The nanobody covers a largely helical surface of a DNA-binding protein from Novosphingobium umbonatum, where aliphatic and aromatic side chains lie among charged ones beside a short loop.

Target sequence: MGLPMKQEAALESQNHLMKTEEAGRYLGLSSSLLNKLRLTGGGPVFVRLAGRAIRYRKADLDAWVNASVMASTSAYPESTGAAA

Starting nanobody: QVQLQESGGGLVQAGGSLRLSCTYSGQTSSILLMGWFRQAPGKERETVATIFFRAGYTQYADAVKGRFTISRDNAKDTVYLEMNSLKPEDTAVYYCASLSIGDDAKFTTNWGQGTQVTVSS

The two are predicted to dock like this:
């Protein structure tokens, strides 16, 4: 049902940064969709390391998912207020 | 579309246990995650626990960690919330919800009707 405890604990760390592929596996979404959302907006908050590397924090992915659940429609631009 | 039906709420004494069930049906292949959410009188609806359908990761609100467990039984198309060591502050209407993504990359949330949980001292 869930992942092994060791792997789940690592994902719960605030310092763990996921590459786009790992973030996709976590969310159940393709890397292509996450890449598209970075370009068009409306995706999770991400971090740009050293000017090039894209990383996602678990907390930001969880916040994005929670905001999406609380909204009555599909993915939102980052600026919507629907995520109360 | 995804249809959700909740059950298992009720009145229970502090320290007691309760198990909520949420049966899902319809276009279930599009579900990314399901979860339990709660709303007490005069408060905003808040996340209690979620489970991702593909990878099985779970998430819990700090207030319920160690006391509540979310799980999924694929054979029964049911998500459960096992609630142990209940406190009066857990009193709320509990809602099951699913988050799905369509072919157009848009998210859709489906909510259950809610089930009342009341914890008395």
């Amino acid at each position: 049902m869930g992942l092994p405890m060791k792997q789940e604990a690592a994902l719960e760390s605030q310092n763990h940064l996921m590459k786009t592929e790992e973030a996709g596996r976590y969310l159940g979404l393709s890397s292509s969709l996450l890449n598209k959302l970075r370009l068009t907006g409306g995706g999770p908050v991400f971090v740009r390391l050293a000017g090039r590397a894209i990383r996602y924090r678990k907390a930001d992915l969880d916040a994005w998912v929670n905001a999406s659940v609380m909204a009555s429609t599909s993915a939102y631009p980052e600026s919507t207020g629907a995520a109360a | 579309q995804v249809q959700l039906q909740e059950s298992g709420g009720g009145l229970v004494q502090a320290g007691g246990s309760l198990r909520l069930s949420c049966t899902y049906s319809g276009q279930t292949s599009s579900i990314l995650l399901m979860g339990w959410f709660r709303q007490a009188p005069g408060k905003e609806r808040e996340t209690v626990a979620t489970i991702f359908f593909r990878a099985g990761y779970t998430q819990y609100a700090d207030a319920v960690k160690g006391r509540f467990t979310i799980s999924r039984d694929n054979a029964k198309d049911t998500v459960y919330l096992e609630m142990n060591s209940l406190k009066p502050e857990d009193t709320a209407v509990y809602y099951c919800a699913s988050l799905s993504i369509g072919d157009d990359a848009k998210f859709t949330t489906n909510w259950g009707q809610g089930t009342q949980v009341t914890v008395s001292s």

All structures and effects here come from computed assessments of the interface, not measurements. Each mutant is built on the current lead, the best design so far, and compared with it. Swapped residues are the binder's; the residues they touch are the target's.

## Positions 32, 52 and 55

What comes of phenylalanine in place of Leu32, histidine in place of Phe52 and isoleucine in place of Ala55? Leu32 touches Leu29; Phe52 covers Tyr26, Leu27 and Val65; Ala55 grazes Arg25.

The mutant is a much poorer predicted binder. It cannot be placed reliably, so contacts offer no explanation.

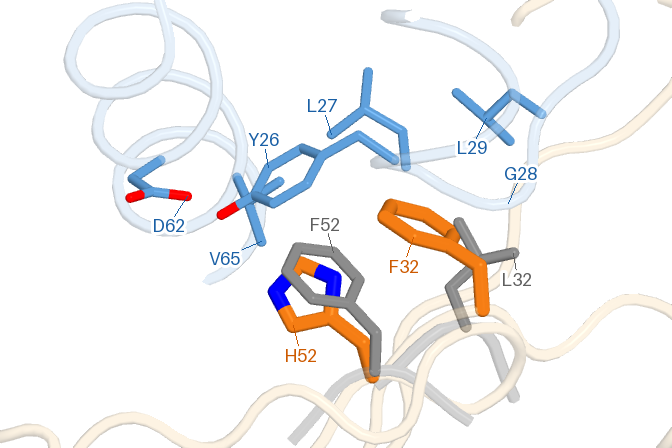
Histidine 52 and phenylalanine 32 near target Tyr26, Leu29 and Val65, with old side chains gray, new ones orange and target residues blue. The close-ups each come from a single predicted structure, whose polar contacts are dashed; only those that persist from model to model count as bonds in the text.

## Positions 32, 56 and 107

How about glycine in place of Leu32, glutamine in place of Gly56 and tyrosine in place of Phe107? Leu32 meets Leu29, Phe107 meets Trp64 and Ser68, and Gly56 has no regular partner.

A large predicted loss follows, with no dependable binding arrangement. Reduced hydrophobic contact may contribute.

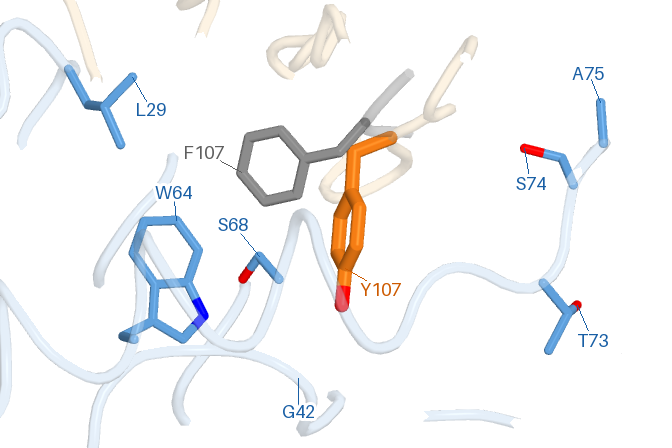
Tyrosine in place of Phe107, near target Trp64 and Ser68.

## Positions 54 and 105

What follows from alanine in place of Arg54 and glutamate in place of Ala105? Arg54 hydrogen-bonds to Gly28's backbone, while Ala105, in CDR3, brushes target Leu33.

This better predicted binder becomes the current lead. The nanobody shifts, and Glu105 lies against target Leu33 and forms a salt bridge with Lys36. Ala54 only skims Arg25 and Gly28, and binder Gln59 moves its hydrogen bond from Asp62 to Asn66. The charge pairing plausibly helps, though neither swap is tested alone.

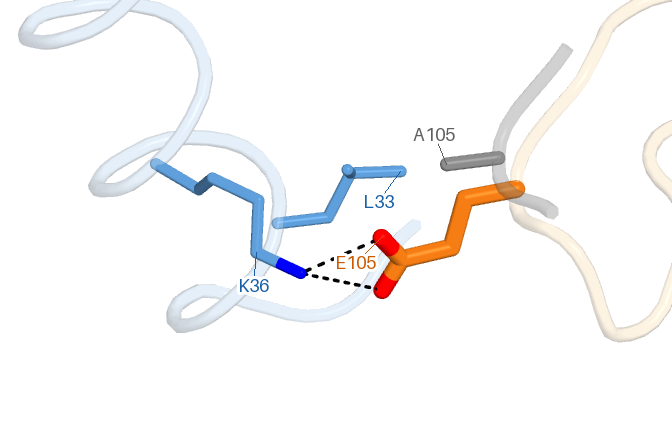
Glutamate in place of Ala105, beside target Leu33 and Lys36.

## Positions 52 and 109

What happens with isoleucine in place of Phe52 and alanine in place of Thr109? The ring spans Tyr26, Leu27 and Val65, and the threonine hydrogen-bonds to Val69's backbone.

The pair is predicted to be harmful. In a shifted complex, Ile52 reaches only Tyr26, and Ala109 touches Val69 without the bond. Isoleucine may be too short to bridge the patch.

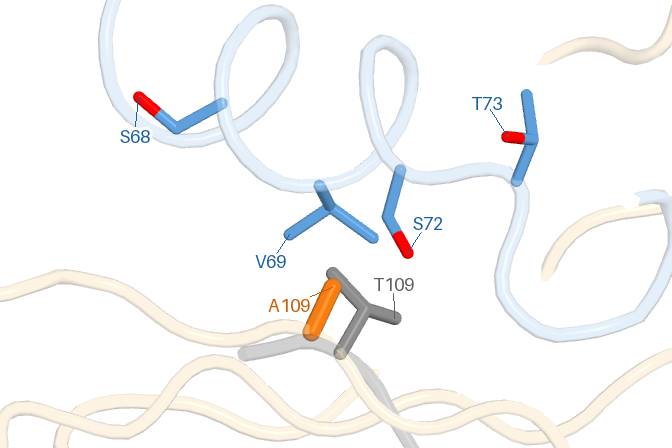
Alanine in place of Thr109, near target Val69.

## Positions 57 and 59

How does CDR2 take isoleucine in place of Tyr57 and alanine in place of Gln59? Tyr57 rests on Tyr26; Gln59 touches Asp62 and bonds to Asn66.

The predicted loss is large. The binder moves, with Ile57 still on Tyr26 but Ala59 lacking a steady partner. Losing glutamine's polar contacts may matter.

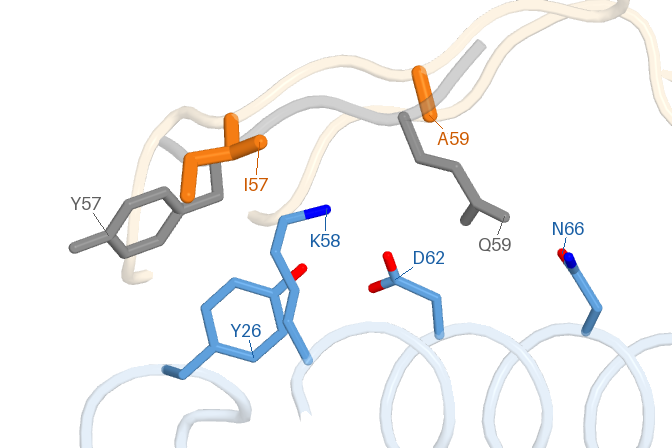
Isoleucine 57 and alanine 59, with target Tyr26, Asp62 and Asn66.

## Positions 32 and 107

What about isoleucine in place of Leu32 and tyrosine in place of Phe107? Both old residues touch Leu29, and Phe107 also meets Trp64.

These conservative swaps make a far poorer predicted binder. Ile32 keeps Leu29, while Tyr107 retains only Trp64. An added hydroxyl may suit this hydrophobic area badly.

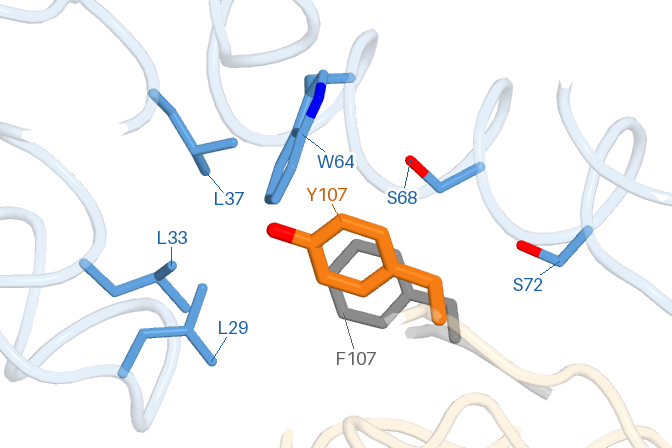
Tyrosine in place of Phe107, with target Leu29 and Trp64.

## Positions 33, 50 and 57

What results from aspartate in place of Leu33, tyrosine in place of Thr50 and asparagine in place of Tyr57? The originals touch Val65, Asn66 (faintly) and Tyr26, respectively.

Together they are predicted to be very harmful, leaving the binder's placement uncertain. A charge against nonpolar Val65 is one possible cause.

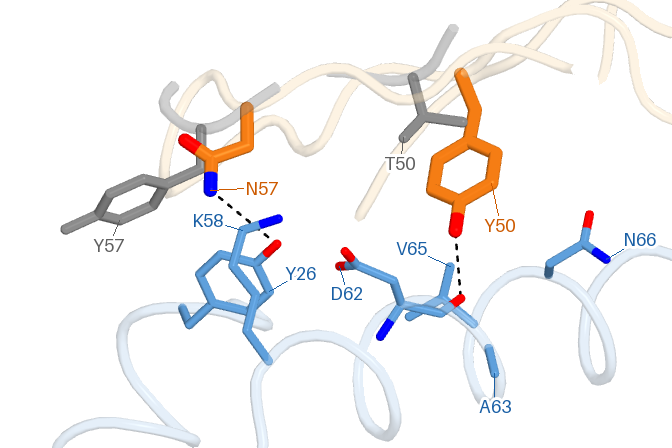
Asparagine 57 and tyrosine 50, with target Tyr26 and Asn66.

## Positions 57 and 108

How does leucine in place of Tyr57 fare with arginine in place of Thr108? Tyr57 contacts Tyr26, and Thr108 grazes Ser72.

The result is a large predicted loss. The binder shifts, Leu57 stays on Tyr26, and Arg108 finds no stable contact, which leaves the size of the drop unexplained.

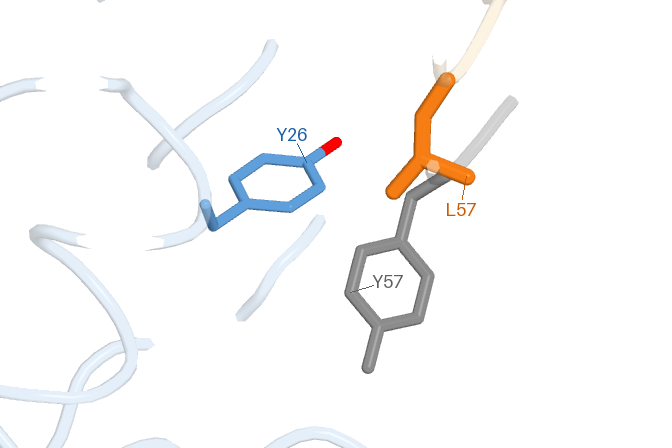
Leucine in place of Tyr57, beside target Tyr26.

## Positions 101, 105 and 106

How does CDR3 respond to aspartate in place of Ile101, serine in place of Glu105 and arginine in place of Lys106? Ile101 meets Leu29, Glu105 engages target Leu33 and Lys36, and Lys106 has no regular partner.

This is a much poorer predicted binder. All three new residues merely skim the target. Binder Asp104 takes over the Lys36 salt bridge, so lost packing against the leucines seems a likelier cause than lost charge pairing.

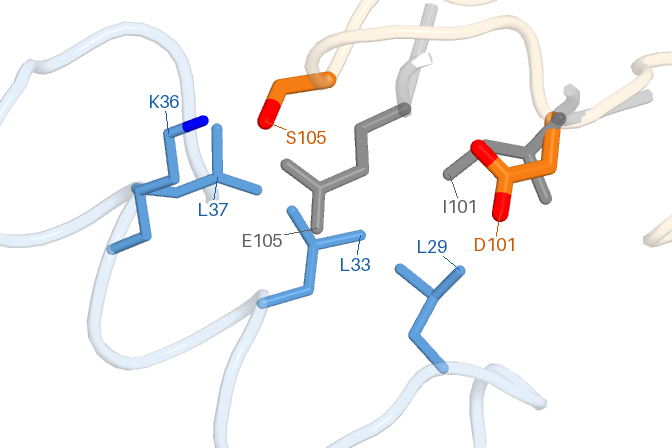
Serine 105 and aspartate 101, with target Leu29, Leu33 and Lys36.

## Positions 33, 52 and 101

What comes of methionine in place of Leu33, tyrosine in place of Phe52 and asparagine in place of Ile101? Binder Leu33 touches Val65; Phe52 covers Tyr26, Leu27 and Val65; Ile101 meets Leu29.

Predicted binding is about unchanged, and the current lead stays. Those contacts persist, Met33 adds Val69, and Tyr52 hydrogen-bonds to Asp62. Polar asparagine against Leu29 may offset these additions.

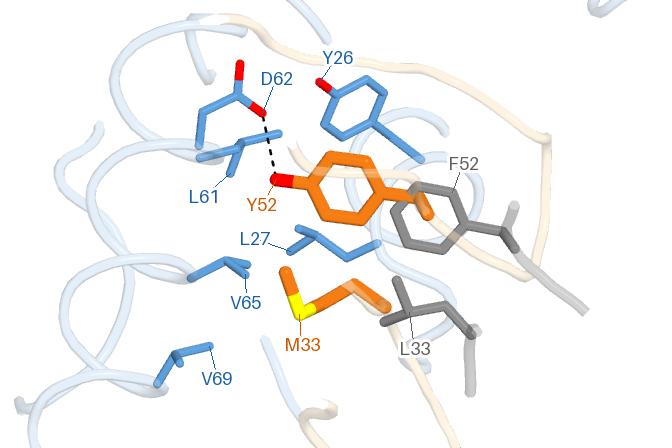
Tyrosine 52 and methionine 33, with target Asp62, Val65 and Val69.

## Positions 30, 52 and 109

What about lysine in place of Ser30, tyrosine in place of Phe52 and alanine in place of Thr109? Ser30 lacks steady contacts, Phe52 spans Tyr26, Leu27 and Val65, and Thr109 bonds to Val69's backbone.

A predicted gain makes this the current lead. Tyr52 keeps the ring's contacts while its hydroxyl bonds to Asp62. That seems the likeliest benefit, though it is not isolated: Lys30 engages nothing consistently, and Ala109 loses the backbone bond.

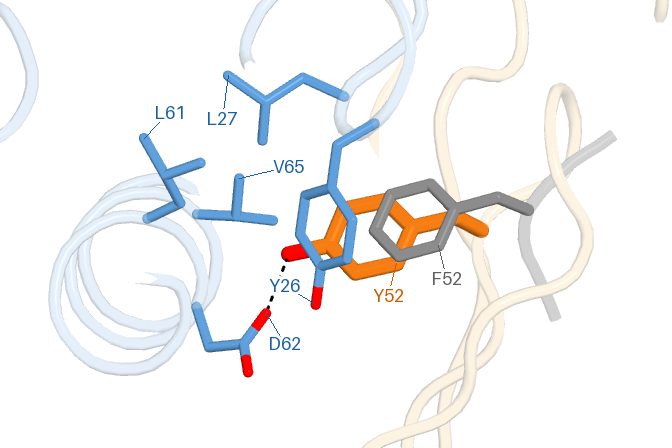
Tyrosine in place of Phe52, with target Tyr26, Asp62 and Val65.

## Positions 52 and 55

What happens with isoleucine in place of Tyr52 and serine in place of Ala55? Tyr52 engages Tyr26, Leu27, Val65 and Asp62, while Ala55 brushes Arg25.

The mutant is a poorer predicted binder. Ser55 grazes Arg25 and Tyr26, and Ile52 gives up Val65 and the Asp62 bond, probably the costlier change.

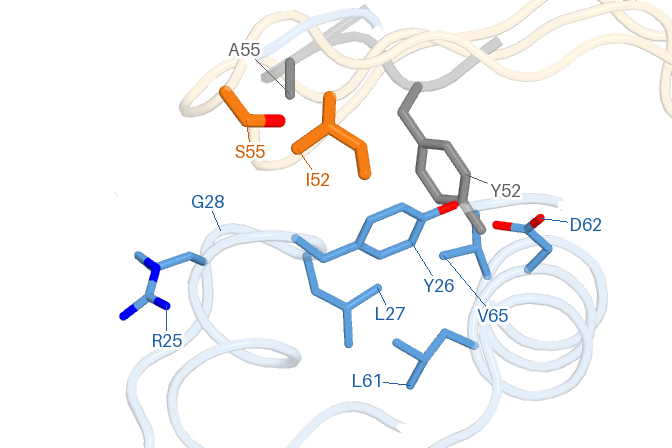
Isoleucine 52 and serine 55, with target Arg25, Tyr26 and Asp62.

## Positions 52 and 58

How about histidine in place of Tyr52 and lysine in place of Thr58? Tyr52 covers its hydrophobic patch and bonds to Asp62; Thr58 hydrogen-bonds to Glu8.

A predicted loss results. His52 keeps only Tyr26, bonding to its backbone, and Lys58 loses Glu8 despite their opposite charges. Either swap could be responsible.

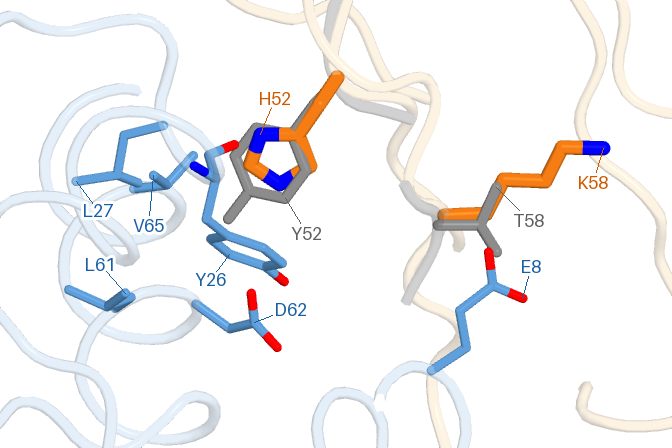
Histidine 52 and lysine 58, with target Glu8, Tyr26 and Asp62.

## Positions 33 and 107

What follows from proline in place of Leu33 and tyrosine in place of Phe107? The leucine touches Val65, and the phenylalanine Trp64 and Ser68.

The combination is predicted to be very harmful. Pro33 retains Val65, but Tyr107 loses Ser68. The hydroxyl is again suspect, although proline could also strain CDR1.

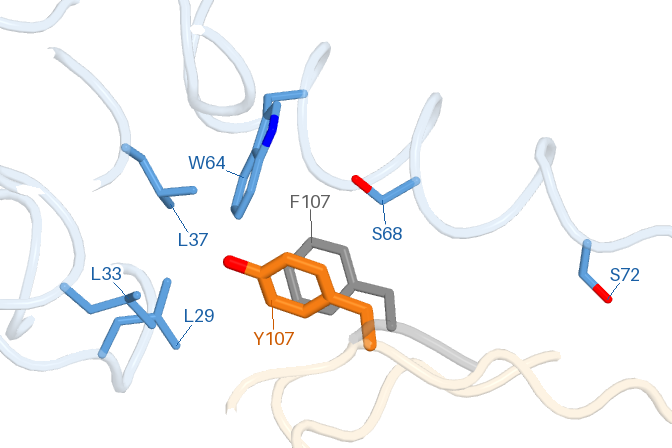
Tyrosine in place of Phe107, beside target Trp64 and Ser68.

## Positions 32, 56 and 57

What results from histidine in place of Leu32, arginine in place of Gly56 and asparagine in place of Tyr57? Leu32 meets Leu29, Gly56 nothing consistently, and Tyr57 both Glu8 and Tyr26.

They bring a large predicted loss. His32 keeps Leu29 and bonds to Gly28's backbone, Arg56 stays unpartnered, and Asn57 retains only Tyr26. These contacts reveal no clear cause.

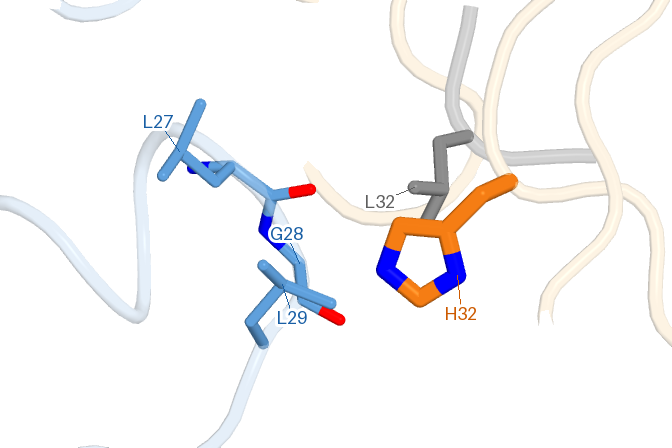
Histidine in place of Leu32, near target Gly28 and Leu29.

## Positions 55 and 57

How does serine in place of Ala55 fare with serine in place of Tyr57? Ala55 grazes Arg25, and Tyr57 lies against Glu8 and Tyr26.

The pair is predicted to be helpful and joins the current lead. Both serines touch Tyr26, Ser55 bonding to its backbone. Binder Gln59 also bonds to Tyr26, and Tyr52 settles against Asp62. Ser55 lacked its bond in the earlier mutant retaining Tyr57, so a small residue at 57 may let this network form.

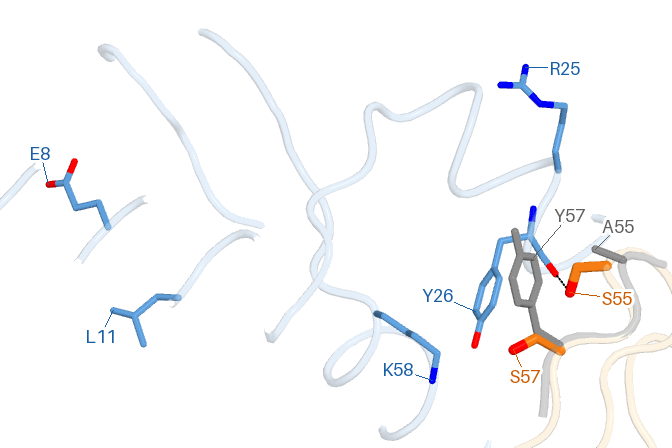
Serines in place of Ala55 and Tyr57, around target Tyr26.

## Positions 52 and 105

What comes of threonine in place of Tyr52 and glycine in place of Glu105? Tyr52 engages Tyr26, Leu27, Asp62 and Val65; Glu105 holds target Leu33 and Lys36.

A far poorer predicted binder emerges. Both replacements scarcely reach the target, the nanobody shifts, and its Ser55 and Gln59 lose their Tyr26 bonds. Removing two anchors probably unsettles their neighbours.

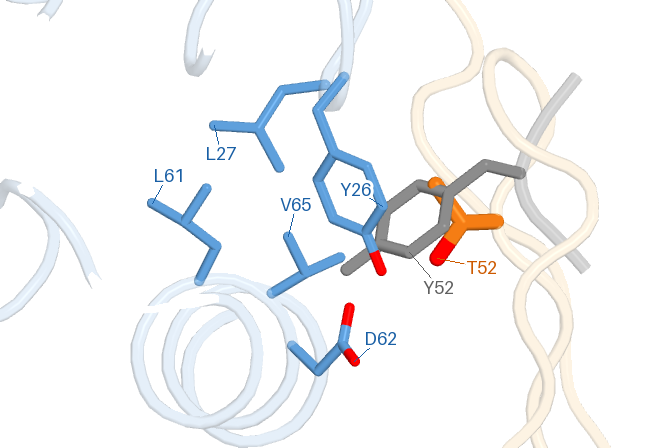
Threonine in place of Tyr52, with target Tyr26, Asp62 and Val65.

## Positions 33 and 57

What about methionine in place of Leu33 and leucine in place of Ser57? The originals touch Val65 and Tyr26, respectively.

The outcome is a predicted loss. Both contacts survive and Met33 adds Val69, but binder Gln59 trades its Tyr26 bond for one to Asn66. Leucine may disturb the polar network.

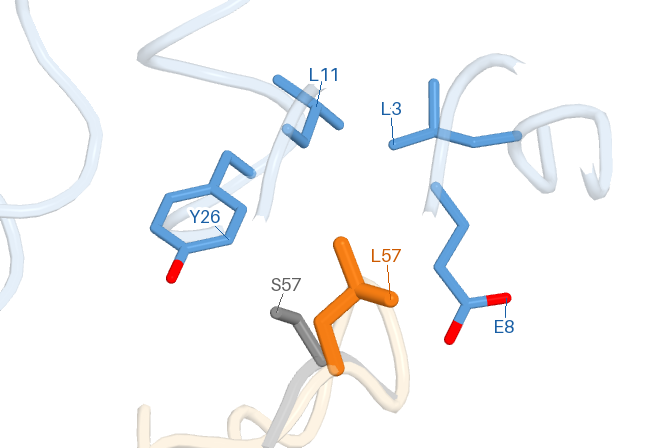
Leucine in place of Ser57 near target Tyr26, with the old binder overlaid on the new arrangement.

## The design and its target

The overall best, a far better predicted binder than the start, carries the swaps to Lys30, Tyr52, Ala54, Ser55, Ser57, Glu105 and Ala109, and its interface is confidently modelled.

Its sequence: QVQLQESGGGLVQAGGSLRLSCTYSGQTSKILLMGWFRQAPGKERETVATIYFASGSTQYADAVKGRFTISRDNAKDTVYLEMNSLKPEDTAVYYCASLSIGDDEKFTANWGQGTQVTVSS

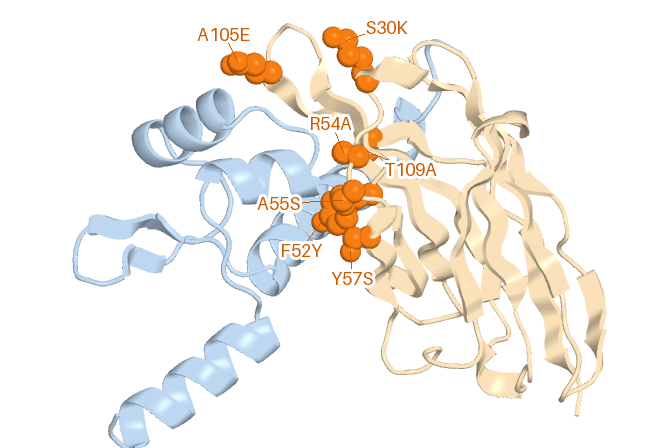
The whole final complex, with the target pale blue, the binder pale orange and changed side chains as orange spheres.

The predictions favor hydrophobic coverage: binder Leu32 and Ile101 on target Leu29, binder Leu33 on Val65, Phe107 on Trp64, and Leu99 with framework Phe37 and Trp111 around Val69. Alongside these, they favor tyrosine at 52 to combine ring packing with a bond to Asp62, serines at 55 and 57 with glutamine at 59 around Tyr26, and glutamate at 105 facing Lys36.

They disfavor smaller residues at 52, tyrosine at 107, leucine or isoleucine at 57, replacing Leu32, and aspartate against hydrophobic patches. Because every mutant combines swaps, each preference remains an inference.